Changing an antibody against an NlpC/P60 domain-containing protein

The target, an NlpC/P60 domain-containing protein: MDSGRSPGDHARGAARQGAYAGGAEAEAGAGVREPGGGADRVTERLPAEFWATPYVGRRYPGSRSVAERPGLAEGANCQLFAYAVLAHFGLHVPAWRSSDLWADTERSVRVRTPEPLDLALFNRADDAWGAHVGVVAGEGLVLHLCAEVGRPAVWPPGAFAARERYRTLLGHKRLRAS

The starting antibody Fv: VH: QVQLQHSGGGLEQPGGSLRISCAASGFDFDDTWMSWVRQAPGKGLQWVSTITPDGSHAHYADSVRGRFTVSRDTSKNMVYLQMNSLRVEDTALYYCVKALAVFDFWGQGTLVTVSS VL: DIQMTQSPATLSVSPGETVTLSCRASQSIAFALAWYRHKAGQAPMILVSGASILESGAPARFSGSGYGTEFTLTITSLQSEDFAVYYCLQLFGLAFTFGQGTKVEVK

Folding the sequences together gives this model.
Amino acid sequence: MDSGRSPGDHARGAARQGAYAGGAEAEAGAGVREPGGGADRVTERLPAEFWATPYVGRRYPGSRSVAERPGLAEGANCQLFAYAVLAHFGLHVPAWRSSDLWADTERSVRVRTPEPLDLALFNRADDAWGAHVGVVAGEGLVLHLCAEVGRPAVWPPGAFAARERYRTLLGHKRLRAS
Amino acid sequence: QVQLQHSGGGLEQPGGSLRISCAASGFDFDDTWMSWVRQAPGKGLQWVSTITPDGSHAHYADSVRGRFTVSRDTSKNMVYLQMNSLRVEDTALYYCVKALAVFDFWGQGTLVTVSS
Amino acid sequence: DIQMTQSPATLSVSPGETVTLSCRASQSIAFALAWYRHKAGQAPMILVSGASILESGAPARFSGSGYGTEFTLTITSLQSEDFAVYYCLQLFGLAFTFGQGTKVEVK
Repeated sequence: MDSGRSPGDHARGAARQGAYAGGAEAEAGAGVREPGGGADRVTERLPAEFWATPYVGRRYPGSRSVAERPGLAEGANCQLFAYAVLAHFGLHVPAWRSSDLWADTERSVRVRTPEPLDLALFNRADDAWGAHVGVVAGEGLVLHLCAEVGRPAVWPPGAFAARERYRTLLGHKRLRAS
Repeated sequence: QVQLQHSGGGLEQPGGSLRISCAASGFDFDDTWMSWVRQAPGKGLQWVSTITPDGSHAHYADSVRGRFTVSRDTSKNMVYLQMNSLRVEDTALYYCVKALAVFDFWGQGTLVTVSS
Repeated sequence: DIQMTQSPATLSVSPGETVTLSCRASQSIAFALAWYRHKAGQAPMILVSGASILESGAPARFSGSGYGTEFTLTITSLQSEDFAVYYCLQLFGLAFTFGQGTKVEVK
């Protein structure tokens, strides 16, 4: 099992469901609410090249392999893929590990109601260290790249919940507009 | 050079069992998804099963789930398909496939015949 | 499971012609579609991945297009080795599904 980070140490993020979800969350796209609408679906606007990305666990954000050969052509772990998707839509995520992403409050906010392009975090337990990261694609679906499948997949919540590795949804992070 | 060498095919009766094997070389087997795909006589290609690199997960077509088991032995670079409760419709040429993002290298296949 | 339907079932053509093969999915699979050429007595060969990405080793006369539920493979200036059966494959779900195939045969 790999989230693309070293195994072992847990960040020990405490009260994950603590008081956040401030009222100042981004309201991007506030004027459009189409059920099952294509305009809000990440997958409909993601170029074909993303769908050919193989899973390569050692190619995580900030890794030497990525620094030497940027982009997705040589594969990606879950975080590199998710951040590249956001970058395609103009949202730039630093080379954070999952625990740094979860802890950040400067460039991102935790949100209770996920929207397309939010990042979803999953782990075996309520611990952000080594958490799996996917991209909310709308209608409860999550676009992600994982070692089990080896290529990009779009899963409903039940598919994550059925796997011990992903059974705990830590929550969602929304990138602030840069 | 990628090579996928098949073995273990043959003739079996309905309700019988058979194990087919695939020996892999020329690539990093430990980091590769492996699949089985079959083709019945006069029919198209049908995916049968896929197993993750470390063997922790396996997925099956509905037509074989519960009857077939895919496994791998990393120390021997082998992939196996254990076929139980065989049916006449399982008669096919079975391909072992190196499967990363797509099914990019296929063995030559081994024939499994199920008949009375 | 996601069903893949190919058309036509058979196509009779002469060398040098341009042909277009179709593949339809029962639900959206985004770009998660590959095309294979399967010549009798040989293992299948990948031509296109991601609906439109020509694989290394595949001849430049092949091109793919499509998104969602409708996909095509075009072969320009058809060569003798192109008389074969062509399959599309969806790679969207955990259960992979081939189309039933299109046979391209010499007229």

Numbering runs sequentially along each chain. The target site spans Thr43 to Arg58, partly helix and partly loop, plus the Ala147 to Pro152 loop and Val154 on a strand. All structures and binding effects here are computed estimates that experiments would have to confirm. The starting antibody, which cannot be placed reliably on the target, is the first working design.

1. Suppose heavy-chain A101S + light-chain F31W were present. Would the antibody bind more poorly? Yes, it is predicted to. CDR-H3 gains a hydroxyl and CDR-L1 a larger ring, but this candidate also lacks a trustworthy pose, so contacts cannot explain the result. Neither change is kept.

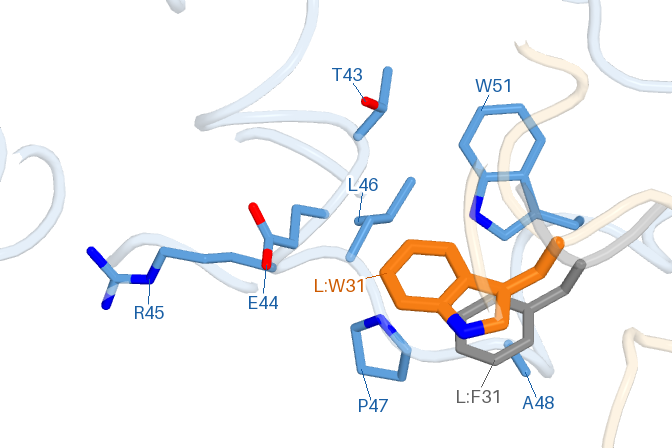
Light-chain F31W near target Leu46, Ala48 and Trp51, with the old side chain gray, the new one orange and target residues blue. Here and below, any dashes link polar atoms that lie close in one sampled model; some don't hold up in repeat predictions, and the text doesn't count them.

2. What does heavy-chain H57F do to affinity? It lowers it, in the prediction. A nonpolar ring replaces a polar one in CDR-H2, but with placement still uncertain there are no contacts to interpret. The histidine stays.

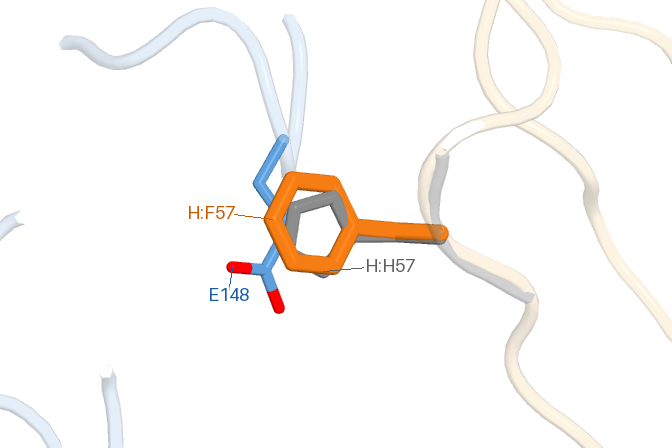
Heavy-chain H57F beside target Glu148, with the old binder laid onto the new pose.

3. Is there any binding penalty from light-chain F31G? None; a large bonus is predicted. The antibody now settles into a definite pose, with this CDR-L1 glycine just grazing target Trp51. The phenylalanine probably obstructed a close approach, which would also fit the earlier tryptophan. This candidate becomes the working design.

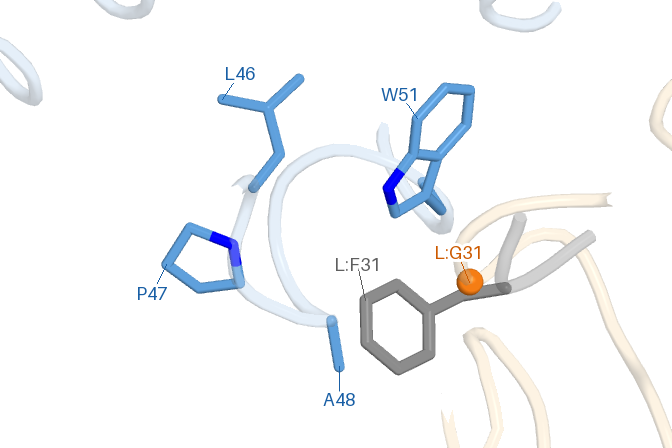
Light-chain F31G near target Leu46, Pro47, Ala48 and Trp51.

4. Would you keep or drop heavy-chain H57F on this new background? Drop it; predicted binding suffers. Either ring rests against target Glu148, but the antibody moves, and light-chain framework Tyr67 loses its packing and backbone hydrogen bond with target Leu46. The cost may therefore arise far from the change.

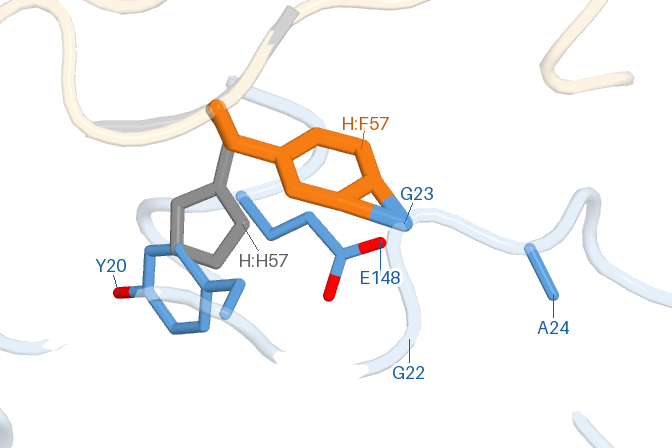
Heavy-chain H57F with target Tyr20, Ala24 and Glu148, the old binder laid onto the new pose.

5. Suppose heavy-chain T52S were present. Would the antibody become a poorer binder? Yes, a far poorer one, as modelled. The CDR-H2 threonine leans on target Glu148, whereas serine, a methyl group smaller, holds no lasting contact. The pose moves, and heavy-chain Trp33 loses target Tyr55 and its hydrogen bonds to the backbone of target Ala147 and Glu148. New contacts from heavy-chain Asp31 and His59 apparently cannot compensate. Threonine stays, its methyl probably helping to seat this loop.

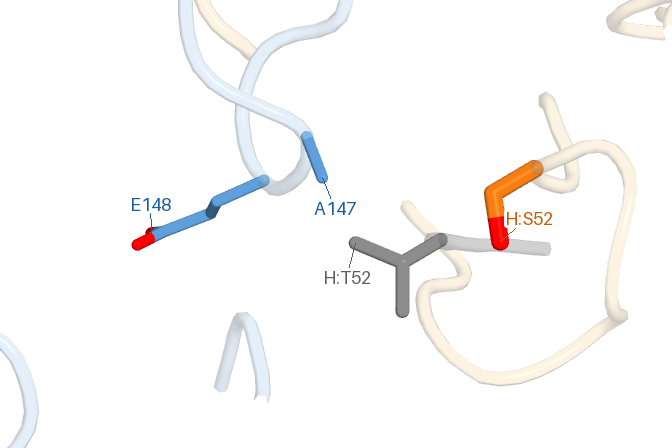
Heavy-chain T52S beside target Ala147 and Glu148.

6. What does light-chain I29V do to affinity? It leaves predicted affinity about the same. Neither side chain at this CDR-L1 position stays in touch with the target, and both are branched and hydrophobic. The working design keeps isoleucine.

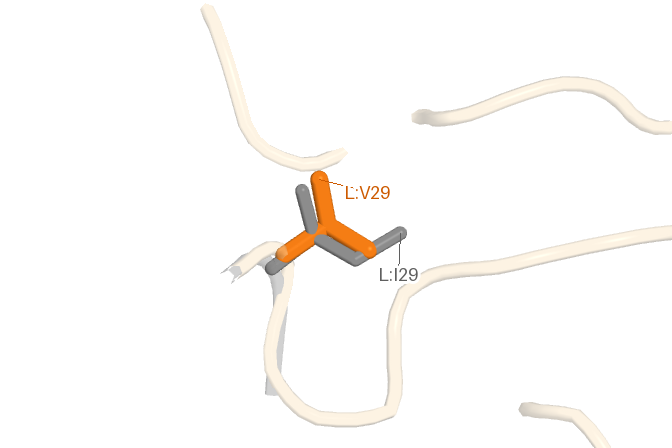
Light-chain I29V, with no target residue close enough to draw.

7. Is there any penalty from heavy-chain W33F + light-chain I53K? Yes, a penalty is predicted. In CDR-H1, phenylalanine lacks tryptophan's ring NH: it still meets the target's Glu148 to Gly150, but gives up Tyr55, Ala147 and the backbone hydrogen bonds. In CDR-L2, lysine keeps isoleucine's contact with target Glu49, without a salt bridge, and loses Ala48. As the antibody repositions, heavy-chain His59 loses its bond to target Glu148, and light-chain Tyr67 trades target Leu46 for Thr43 and Glu44. Either change could be responsible, and neither is kept.

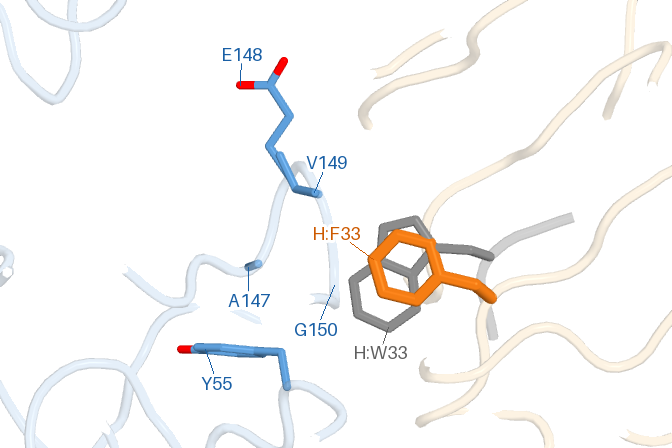
Heavy-chain W33F among target Tyr55 and Ala147 to Gly150.

8. Would you keep the light-chain G50Y candidate or drop it? Drop it; computed binding weakens. The CDR-L2 glycine only skims target Ala48, Trp51 and Ala52, while tyrosine presses against the last two and hydrogen-bonds to the Trp51 backbone. Its bulk seems to displace the antibody, however. Heavy-chain Ala101 leaves target Pro54, light-chain Ile53 leaves target Glu49, and light-chain Tyr67 switches its backbone bond from target Leu46 to Glu44.

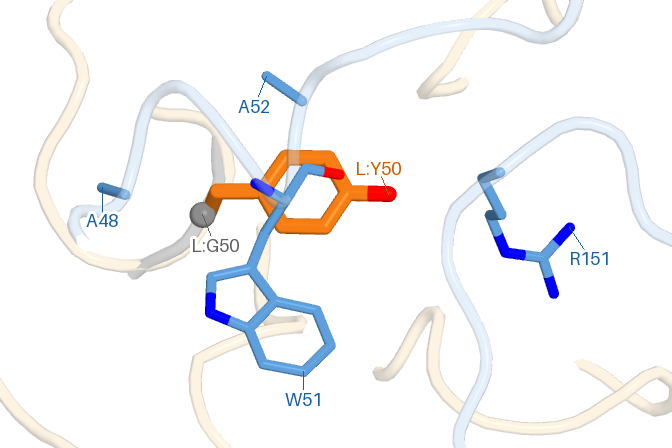
Light-chain G50Y near target Ala48, Trp51 and Ala52, with the old binder laid onto the new pose.

9. Suppose heavy-chain H57Y were present. Would binding be poorer? Yes, in the prediction. Tyrosine lies against target Glu148 as histidine does, and its hydroxyl adds no hydrogen bond. Light-chain Tyr67 again loses its packing with target Leu46, though the link is unclear. Histidine stays.

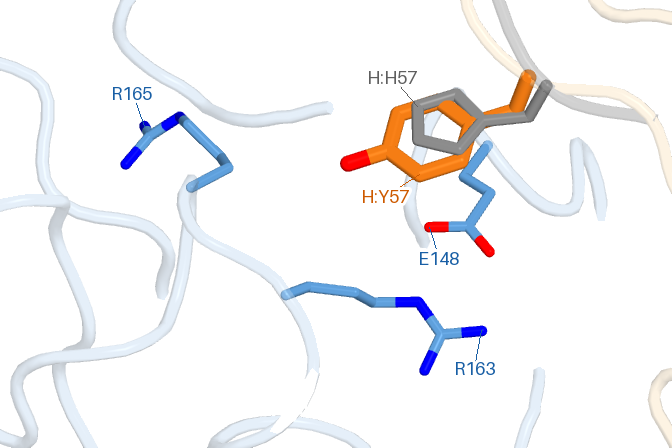
Heavy-chain H57Y near target Glu148, Arg163 and Arg165.

10. What does light-chain F92G do to affinity? It lowers predicted affinity sharply. The CDR-L3 phenylalanine nestles against target Trp51 and Val154, and without it the antibody has no dependable placement. The ring looks like a hydrophobic anchor, and it stays.

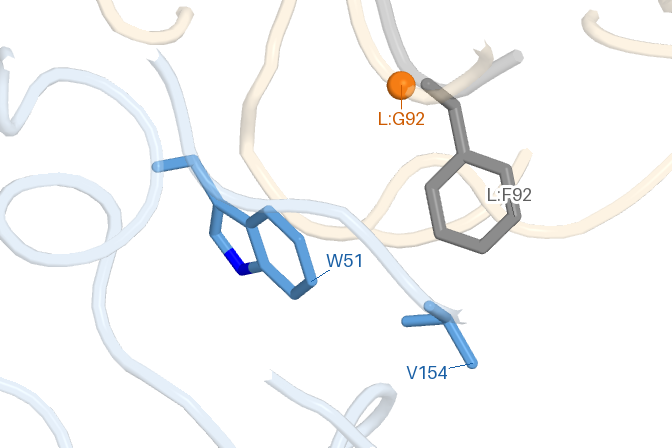
Light-chain F92G beside target Trp51 and Val154, with the variant laid onto the earlier design's pose.

11. Is there any penalty from light-chain S52R? Yes, a large predicted one. The CDR-L2 serine brushes target Ala48; arginine makes fuller contact, the pose changes, and light-chain Tyr67 gains a bond to the target's Glu44 backbone. These gains do not explain the decline, though a long, charged side chain may fit badly here. Serine stays.

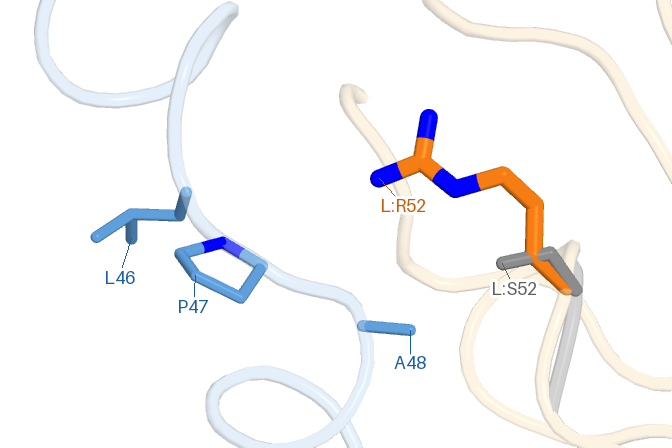
Light-chain S52R near target Leu46, Pro47 and Ala48, with the old binder laid onto the new pose.

12. Would you keep the light-chain F96G candidate or drop it? Keep it; predicted binding improves. The CDR-L3 phenylalanine sits against target Arg151, which glycine scarcely reaches. Removing the ring may let the antibody settle more comfortably, since the pose adjusts, but the contacts alone show no gain. This becomes the working design.

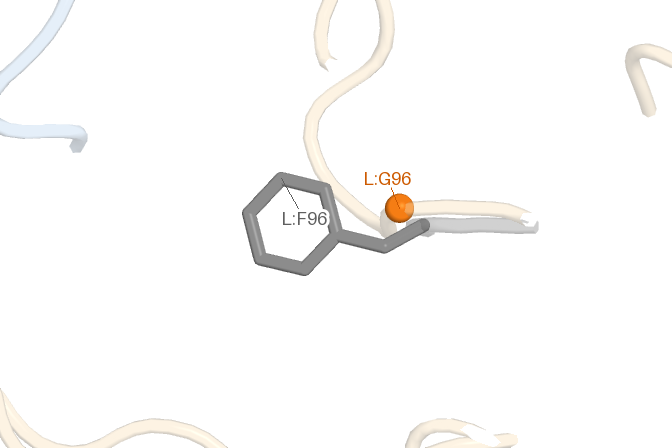
Light-chain F96G, with the old binder laid onto the new pose and no target residue close enough to draw.

13. Suppose light-chain L54F were present. Would the antibody bind more poorly? Yes, it is expected to. Neither CDR-L2 side chain holds a contact with the target, yet the pose moves, so the effect is presumably indirect. Leucine stays.

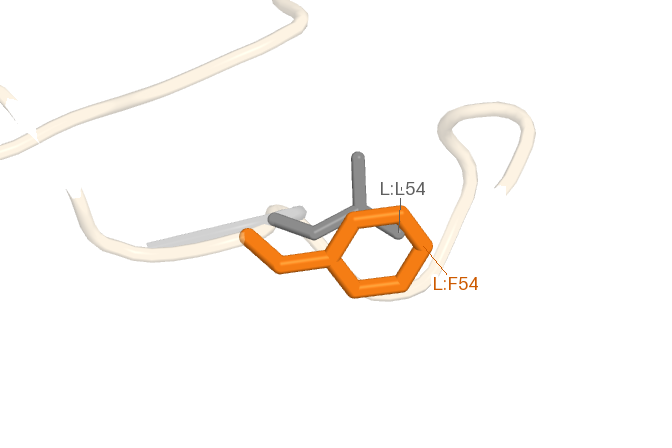
Light-chain L54F, with no target residue close enough to draw.

14. What does heavy-chain A101R do to affinity? It lowers modelled affinity greatly. Both CDR-H3 side chains touch target Pro54, but arginine alters the antibody's seating. Crowding, or positive charge near target Arg151, could be the reason. Alanine stays.

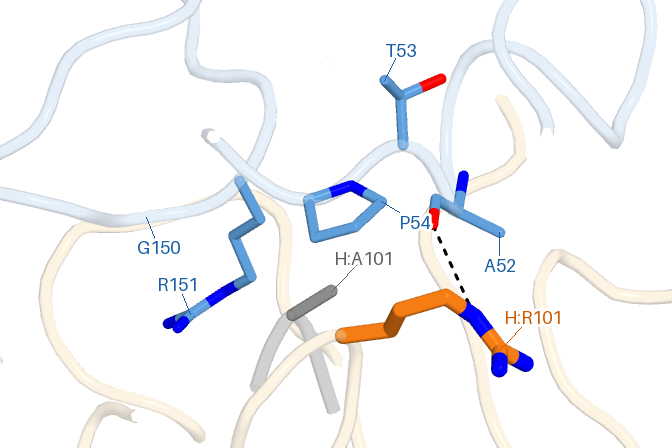
Heavy-chain A101R near target Thr53, Pro54 and Arg151.

15. Is there any penalty from heavy-chain H57F + light-chain G96P? None; the pair brings a predicted bonus and is carried forward. Heavy-chain position 57 still meets target Glu148, and light-chain position 96 still only grazes target Arg151, although the pose readjusts. Proline may stiffen CDR-L3, but it is never tested alone, and H57F alone fares worse on earlier backgrounds. The credit belongs to the pair.

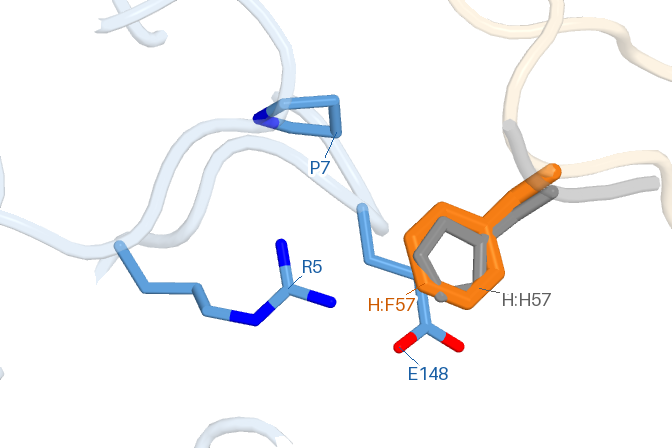
Heavy-chain H57F with target Arg5, Pro7 and Glu148.

That last candidate is the best overall. It differs from the start by heavy-chain H57F + light-chain F31G + light-chain F96P, has a confidently modelled interface, and is predicted to bind far better.

Its sequences: VH: QVQLQHSGGGLEQPGGSLRISCAASGFDFDDTWMSWVRQAPGKGLQWVSTITPDGSFAHYADSVRGRFTVSRDTSKNMVYLQMNSLRVEDTALYYCVKALAVFDFWGQGTLVTVSS VL: DIQMTQSPATLSVSPGETVTLSCRASQSIAGALAWYRHKAGQAPMILVSGASILESGAPARFSGSGYGTEFTLTITSLQSEDFAVYYCLQLFGLAPTFGQGTKVEVK

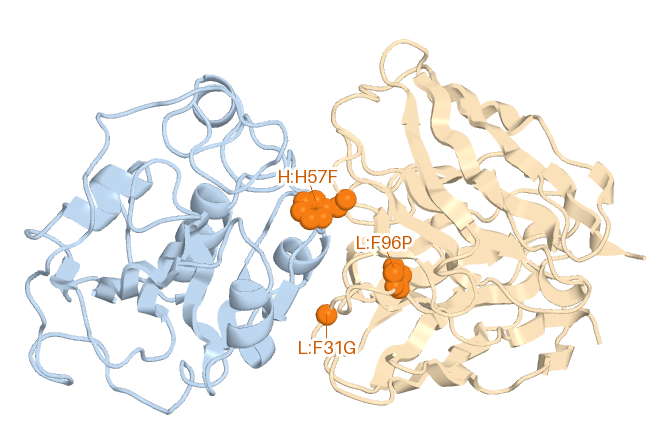
The whole final complex, with the target pale blue, the binder pale orange and side chains that differ from the start as orange spheres.

What does this target want from a binder? Around target Trp51, the predictions favor one aromatic anchor, light-chain Phe92, alongside small residues: light-chain Ala30, Gly31, Ala32 and Gly50. Along target Ala147 to Gly150, they favor heavy-chain Trp33 for packing and backbone hydrogen bonding, with heavy-chain Thr52, His59 and a ring at 57 gathered around target Glu148. Phenylalanine at heavy-chain 57 is favored only together with light-chain Pro96.

In the final model, heavy-chain Leu100 and Ala101 give target Pro54 nonpolar partners, and heavy-chain Asp31 forms a salt bridge with target Arg58. The backbone of light-chain Leu91 and Gly93 hydrogen-bonds to target Arg151. Light-chain Ile53 rests on target Glu49, while light-chain Tyr67 hydrogen-bonds to target Trp51 and the backbone of Thr43 and Leu46.

The predictions argue against trimming light-chain Phe92 or heavy-chain Thr52, against aromatic bulk at light-chain 31, 50, 54 and 96, and against arginine at light-chain 52 or heavy-chain 101. They favor a close overall fit over extra contacts that push the antibody out of place.